# Nanobody variants against septum-promoting GTP-binding protein 1

Target, septum-promoting GTP-binding protein 1: MEDQPQHSVALKIGLIGDSQIGKTSLMVKYVEGTFDEDYIQTLGVNFMEKQISIRNTSITFSIWDLGGQKEFINMLPLVSNDAVAILFMFDLTRKSTLNSIKEWYRQARGFNRTAIPFLVGTKYDQFIDLPMEDQAEITLQALKFGRAMKAPIIFTSTSKSINVQKIFKVILSKAFDLKLNIPEITNVGEPILIYQST

Starting nanobody, numbered sequentially along the chain: EVQLVESGGGLVQPGGSLTLSCAASGSTSGLNAMAWYRQAPGKKRELVAGIQSNGIANYMDSVKGRFTISRDNAKNSVYLQMNSLRAEDTAVYYCTAQVRRPGRLYTDLYWGQGTLVTVSS

This is the structural model for those sequences.
Amino acid sequence: MEDQPQHSVALKIGLIGDSQIGKTSLMVKYVEGTFDEDYIQTLGVNFMEKQISIRNTSITFSIWDLGGQKEFINMLPLVSNDAVAILFMFDLTRKSTLNSIKEWYRQARGFNRTAIPFLVGTKYDQFIDLPMEDQAEITLQALKFGRAMKAPIIFTSTSKSINVQKIFKVILSKAFDLKLNIPEITNVGEPILIYQST
Amino acid sequence: EVQLVESGGGLVQPGGSLTLSCAASGSTSGLNAMAWYRQAPGKKRELVAGIQSNGIANYMDSVKGRFTISRDNAKNSVYLQMNSLRAEDTAVYYCTAQVRRPGRLYTDLYWGQGTLVTVSS
């Protein structure tokens, strides 16, 4: 504690989306660096912290993971309030989870209008095995939703460590108004990473 | 700048109770979440309980039902009522406060100096 950098800050991040899409797995992967496909369904809200240092600033990510079942909707304010960013997450292999994003977004905005929304697709390693026409359909719909939300769009694989760290780099870039030199990935069939458009 | 002053630590027997207090002073405009952390010797610091500006509280599992966090927004103060204390609760307890400043998306995070709680017969 006494060896803290000269400046300490906190960034609250909410993870929101349907059940069994990998929200908790992404949080654990980022915080602890581990992955376990046998994850038990999230009951209520989970919370983890990750501290990093950039220059002379200590940054604490406070990551809040809302269980996706309907009975936990009354805990949405706990996850959403004072968040700097909210990850609206869906499973790239299950289009119904993408369709749910509209309702999740509307409800979360009722409690936080200033958080930066992110549209995050999970299980990219399985998504690439779908027929190309399905990949195109899901990708184009995600691009449409992301443009409407003015949100960065990021396709991830927790198991293969694709784009997981980059989510948090984009959050830092936007929160601190810093330039980020990670090339965007915009083509269907590739792990989408779009963050430069407002 | 924000200063946090903890009080209420001390020696207590197992099963006993203590109330920790923490007052924030200085540039407290924009004071947001407040929380208690603890660090036992040789262990990593851990979040014990937090409370949002709207009064919503969260707790680590091992203290649920025994500890209660509360706040007095008029005094910029947060409290931790600790009941049914166990030897495992022995630690230095730290108060934290998050302050949102105009024009920023993040909060400044301030830490107190800590107050020692020892649970021993």

All structures and outcomes here are computed predictions; none was measured.

## 1. D108H

D108H, in CDR3, is predicted to diminish binding sharply. In the starting design, D108 hydrogen-bonds to target H7, but with histidine the nanobody has no reliable placement on the target. Loss of the negative charge is one possible cause. The starting sequence remains the working design.

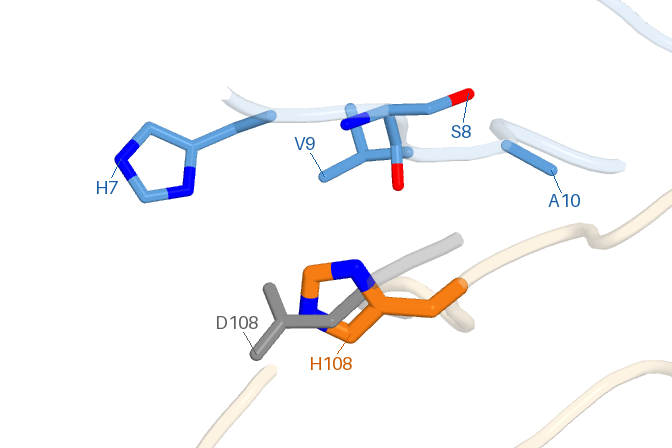
D108H near target H7, S8, V9 and A10, with the old side chain gray, the new one orange and target residues blue. In every panel, a dashed line is a polar contact in that particular model; a bond that most other predictions lack is treated as absent in the text.

## 2. N32Y/R100K/L109W

With N32Y/R100K/L109W, predicted binding is greatly reduced. Beforehand, binder N32 and R100 both hydrogen-bond to target D82, the arginine to its backbone. Binder L109 pairs backbone to backbone with target S8 and rests against S8 and V9. The variant yields no dependable complex; two bulky aromatic rings may be hard to accommodate, but no replacement can be singled out. None is kept.

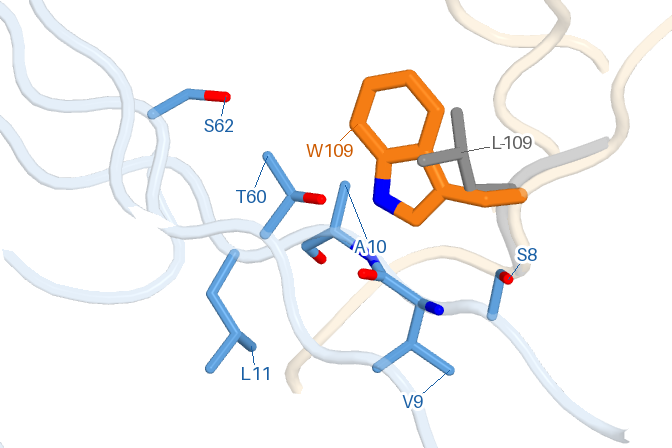
L109W overlaid on the earlier design's pose, near target S8, V9, T60 and S62.

## 3. A57P/N58F/L109R

The modelled interface improves with A57P/N58F/L109R. In CDR2, N58 touched only target W64, whereas F58 lies against V45, F47, W64 and L78, a hydrophobic patch well suited to an aromatic ring. Binder P57 only grazes target L78, where alanine had no steady contact.

In CDR3, R109 keeps the backbone bond to target S8 and trades leucine's packing for a salt bridge with target E49. Elsewhere, binder Q52 gains a hydrogen bond to target N81, and binder Q98 eases off target A10. The ring and the salt bridge are plausible contributors, though their effects cannot be separated here. All three replacements enter the working design.

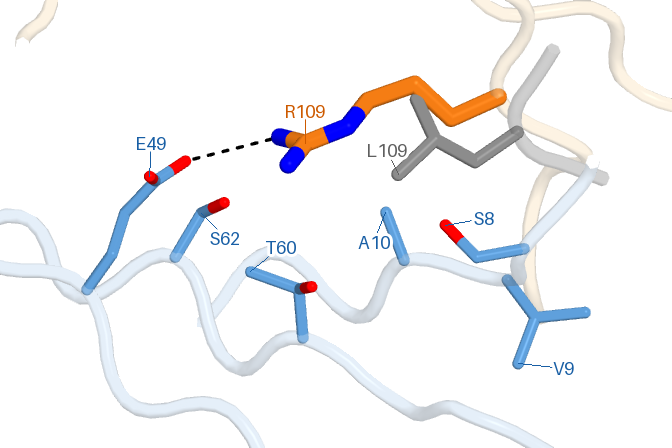
L109R with target S8, A10, E49 and S62 among the surrounding residues.

## 4. I56V

The I56V variant is predicted to bind far worse. I56, in CDR2, sits against L78 on a target helix. Valine is also branched and hydrophobic but is one carbon shorter, so it may lack the necessary reach. No trustworthy pose emerges to confirm this, and isoleucine stays.

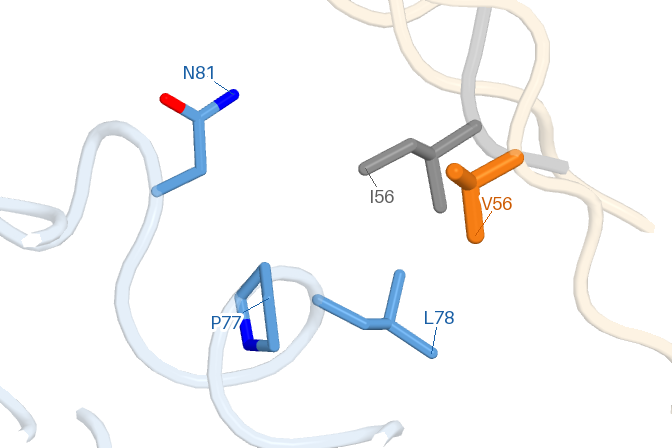
I56V beside target P77, L78 and N81.

## 5. L105P

Predicted binding is much reduced by L105P. In the working design, this CDR3 leucine makes a hydrophobic contact with target V84. Proline shortens the side chain's reach, removes a backbone NH and restricts the loop's shape, any of which might explain why the variant cannot be placed with confidence. Leucine is retained.

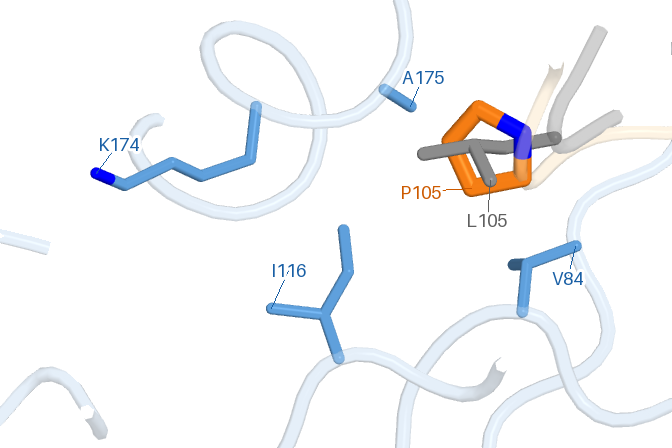
L105P near target V84, I116, K174 and A175.

## 6. Q98E

Q98E is predicted to boost binding. Glutamine and glutamate alike only brush target A10, so this CDR3 position's own contacts do not explain the gain. The visible difference is at binder R109, which adds a hydrogen bond to target S62. The new negative charge may help orient that arginine. E98 joins the working design.

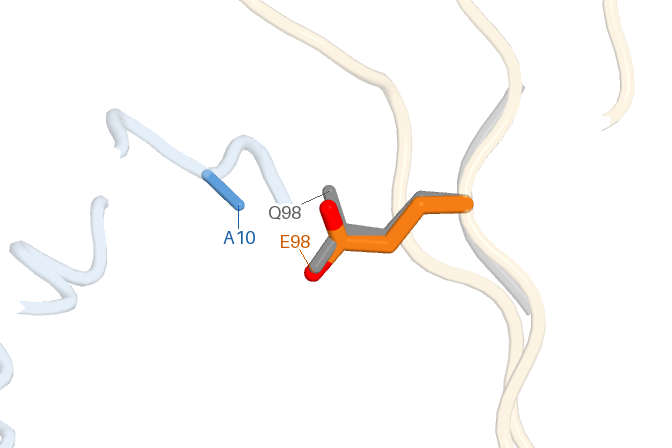
Q98E next to target A10.

## 7. I56R/Y110Q

With I56R/Y110Q, the modelled interface deteriorates severely. Binder I56 had leaned on target L78, and binder Y110 on target H7; the variant has no credible bound arrangement. A charged arginine is probably a poor neighbour for leucine, while glutamine gives up the ring that lay against the histidine. Either or both could be responsible, and the pair is dropped.

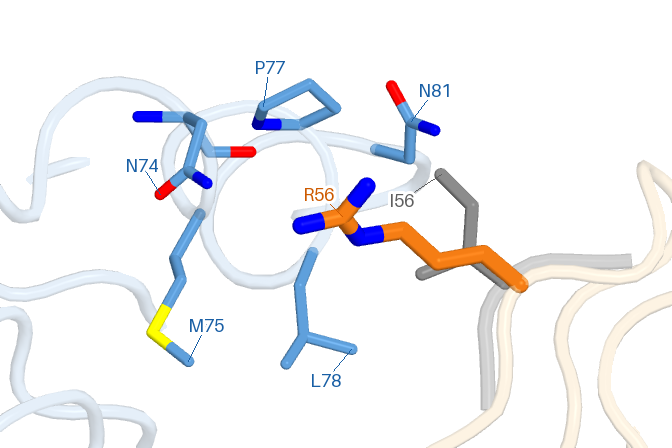
I56R superimposed on the earlier design's pose, near target M75, P77, L78 and N81.

## 8. Y106W/R109H

Y106W/R109H is predicted to bind much worse. In CDR3, Y106 nestles against the target's hydrophobic V9, L11 and F176. Binder R109 bonds to the target's S8 backbone, lies on A10, and engages E49 and S62. Histidine is shorter and mostly neutral, so it is unlikely to preserve the salt bridge, and tryptophan may crowd the tyrosine's site. Without a reliable pose, both ideas remain inferences. The working design stands.

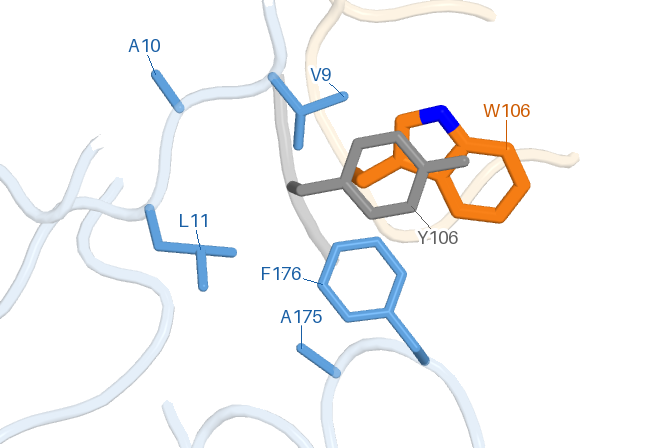
Y106W laid onto the earlier design's pose, beside target V9, L11, A175 and F176.

## 9. N54H/R109M/Y110H

Predicted binding is steeply reduced for N54H/R109M/Y110H. Binder N54, in CDR2, had only skimmed target N81, so the CDR3 positions have more contacts to lose. Methionine cannot reproduce arginine's salt bridge to target E49, and histidine offers target H7 a smaller ring than tyrosine did. The complex is too uncertain to show new contacts, and all three replacements are set aside.

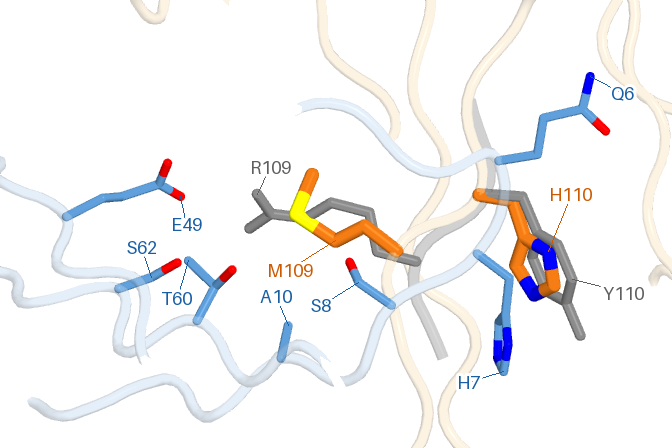
R109M and Y110H on the earlier design's pose, with target H7, S8, E49 and S62.

## 10. D108E

The D108E variant is predicted to bind better. The contacts do not account for this: D108 hydrogen-bonded to and lay against target H7, whereas E108 merely grazes target S8. Framework R45 also loses its contact with target Q4.

The bond to target H7 thus appears dispensable. Together with D108H, the result suggests that an acidic side chain matters more here than that particular bond. E108 is carried forward.

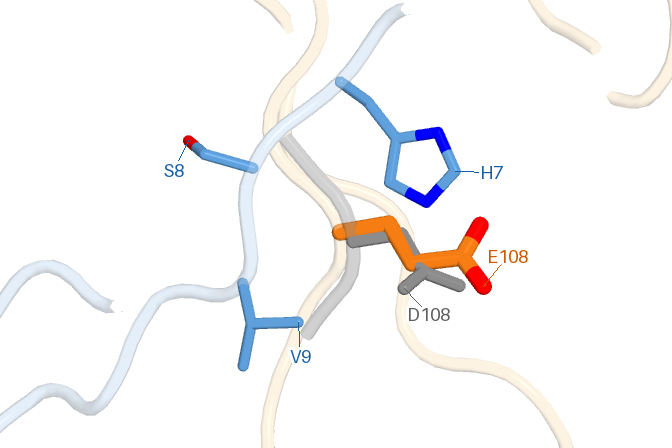
D108E alongside target H7, S8 and V9.

## 11. F58V

F58V is predicted to diminish binding. Valine still meets target W64 and L78 but no longer reaches V45 or F47. Because this replacement comes alone, it supports the inference that the patch needs a side chain broad enough to span it, as well as a hydrophobic one. F58 stays.

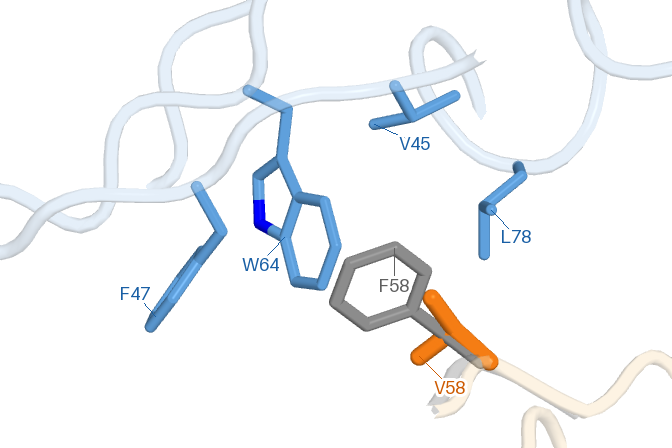
F58V facing target V45, F47, W64 and L78.

## 12. F58L/T107G/R109L

The modelled interface deteriorates drastically with F58L/T107G/R109L. The replacements remove the ring covering the patch around target W64 and the charge paired with target E49. Binder T107 had also hydrogen-bonded to the backbone of target A10 through both main chain and side chain; glycine lacks the hydroxyl and may loosen the loop. No convincing pose results, the loss cannot be apportioned, and the variant is discarded.

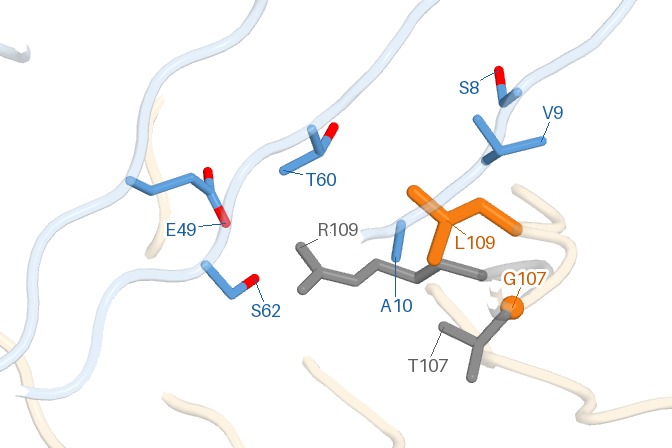
R109L and T107G near target S8, A10, E49 and S62.

## 13. Q52S

With Q52S, predicted binding is reduced. Q52, in CDR2, lies against target L78 and hydrogen-bonds to its backbone and to target N81. Serine holds no lasting contact with the target. Although also polar, it seems too short to bridge the gap, and glutamine is kept.

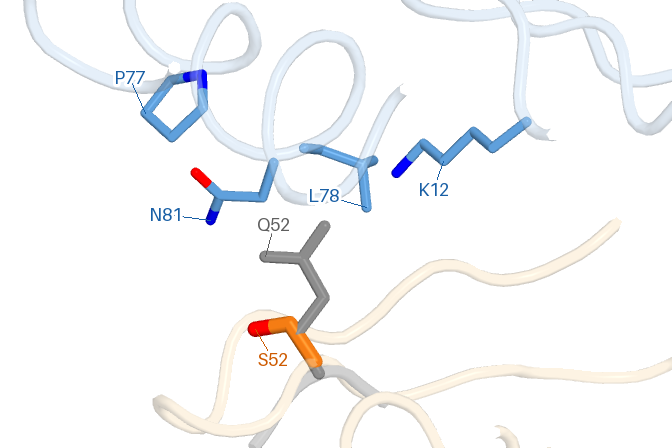
Q52S near target K12, P77, L78 and N81.

## 14. Q52W/T107L

Q52W/T107L is predicted to diminish binding greatly. Binder W52 presses against target L78 and N81 without glutamine's hydrogen bonds. Binder L107 keeps the backbone pairing with target A10 but loses threonine's additional bond. CDR2 packing also suffers: I56 leaves target L78, and F58 leaves target V45 and F47.

New contacts appear, with binder L47 on target W64, a salt bridge from binder R100 to target D82, and a backbone bond from binder W111 to target Q6. These suggest a shifted fit whose gains do not offset its losses. Neither replacement is adopted.

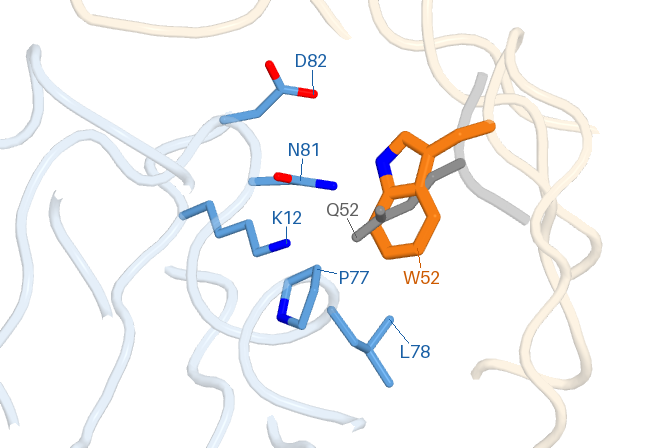
Q52W beside target K12, L78, N81 and D82.

## 15. Q52A/R109L

The Q52A/R109L variant is predicted to bind far worse. Binder A52 scarcely reaches target N81 and makes none of glutamine's hydrogen bonds. Binder L109 keeps the backbone bond to target S8 and settles against S8 and V9, but the links to target E49 and S62 disappear. The regained packing apparently cannot compensate for polar contacts lost in both loops. The working design is unchanged.

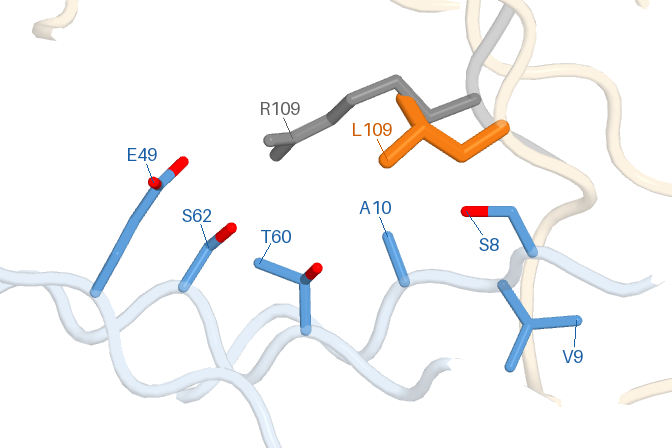
R109L with target S8, V9, E49 and S62.

## 16. R100T/Y106R/R109Y

For R100T/Y106R/R109Y, predicted binding is heavily reduced. Binder R100 has only a glancing contact with target D82 at this stage. Arginine at 106 would bring a charge to the target's nonpolar V9, L11 and F176, while tyrosine at 109 cannot form a salt bridge with target E49. Both are plausible mismatches, but no dependable pose is available to check them. None of the three is retained.

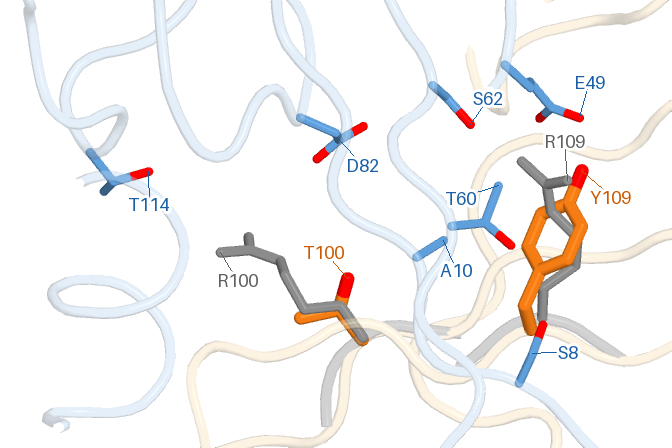
R109Y and R100T overlaid on the earlier design's pose, near target E49, S62, D82 and T114.

## 17. N32G/P57V

The modelled interface improves with N32G/P57V. In CDR1, glycine gives up asparagine's hydrogen bond and packing with target D82. In CDR2, V57 brushes target L78 just as proline did, while neighbouring I56 gains contact with target P77. A freer backbone may let the loops settle against the helix, though neither replacement can be credited alone. Both enter the working design.

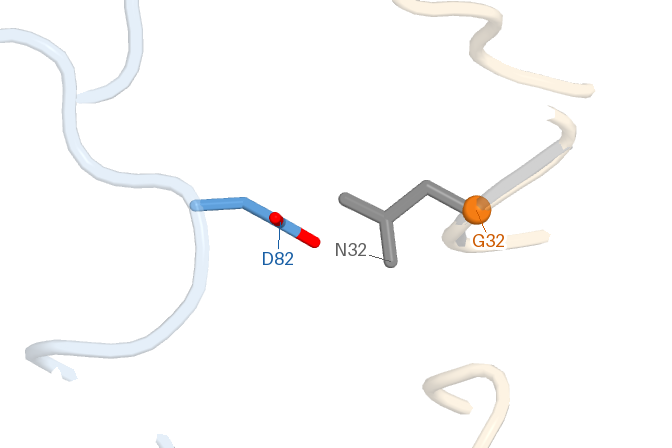
N32G beside target D82.

## The final design

The best design carries N32G/A57V/N58F/Q98E/D108E/L109R relative to the start. It is predicted to bind far better than the starting nanobody, and its interface is modelled with confidence.

Final sequence: EVQLVESGGGLVQPGGSLTLSCAASGSTSGLGAMAWYRQAPGKKRELVAGIQSNGIVFYMDSVKGRFTISRDNAKNSVYLQMNSLRAEDTAVYYCTAEVRRPGRLYTERYWGQGTLVTVSS

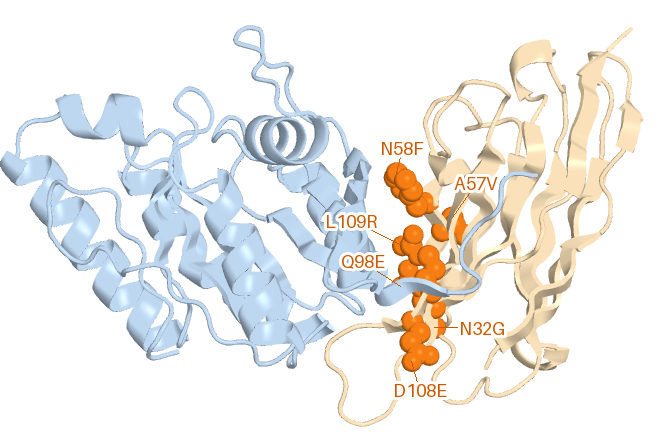
The final complex, with the target pale blue, the binder pale orange and side chains that differ from the start as orange spheres.

## What this target wants from a binder

The predictions favor a CDR3 that pairs with a target strand, through backbone bonds from binder T107 to target A10 and binder R109 to target S8. Threonine adds a side-chain hydrogen bond, and arginine has the length and charge to reach target E49 and S62. Around them, binder L105 meets target A175, Y106 covers target V9, L11 and F176, and Y110 lies on target H7. Glutamate is favored at binder positions 98 and 108 despite little direct contact.

In CDR2, the predictions favor a broad aromatic ring at 58 for target V45, F47, W64 and L78, isoleucine at 56 for target P77 and L78, and a long polar side chain at 52 for target N81 and the L78 backbone. Framework Y37 and L47 add contacts with target E49 and F47 respectively, and binder R100 bonds to the backbone of target D82.

The clearest things to avoid, each predicted to diminish binding on its own, are shorter side chains at binder positions 52, 56 and 58, proline at 105 and histidine at 108. Every variant replacing binder R100, Y106, T107, R109 or Y110 is also predicted to bind much worse, but those replacements always came with others, so the case for preserving each residue is less certain.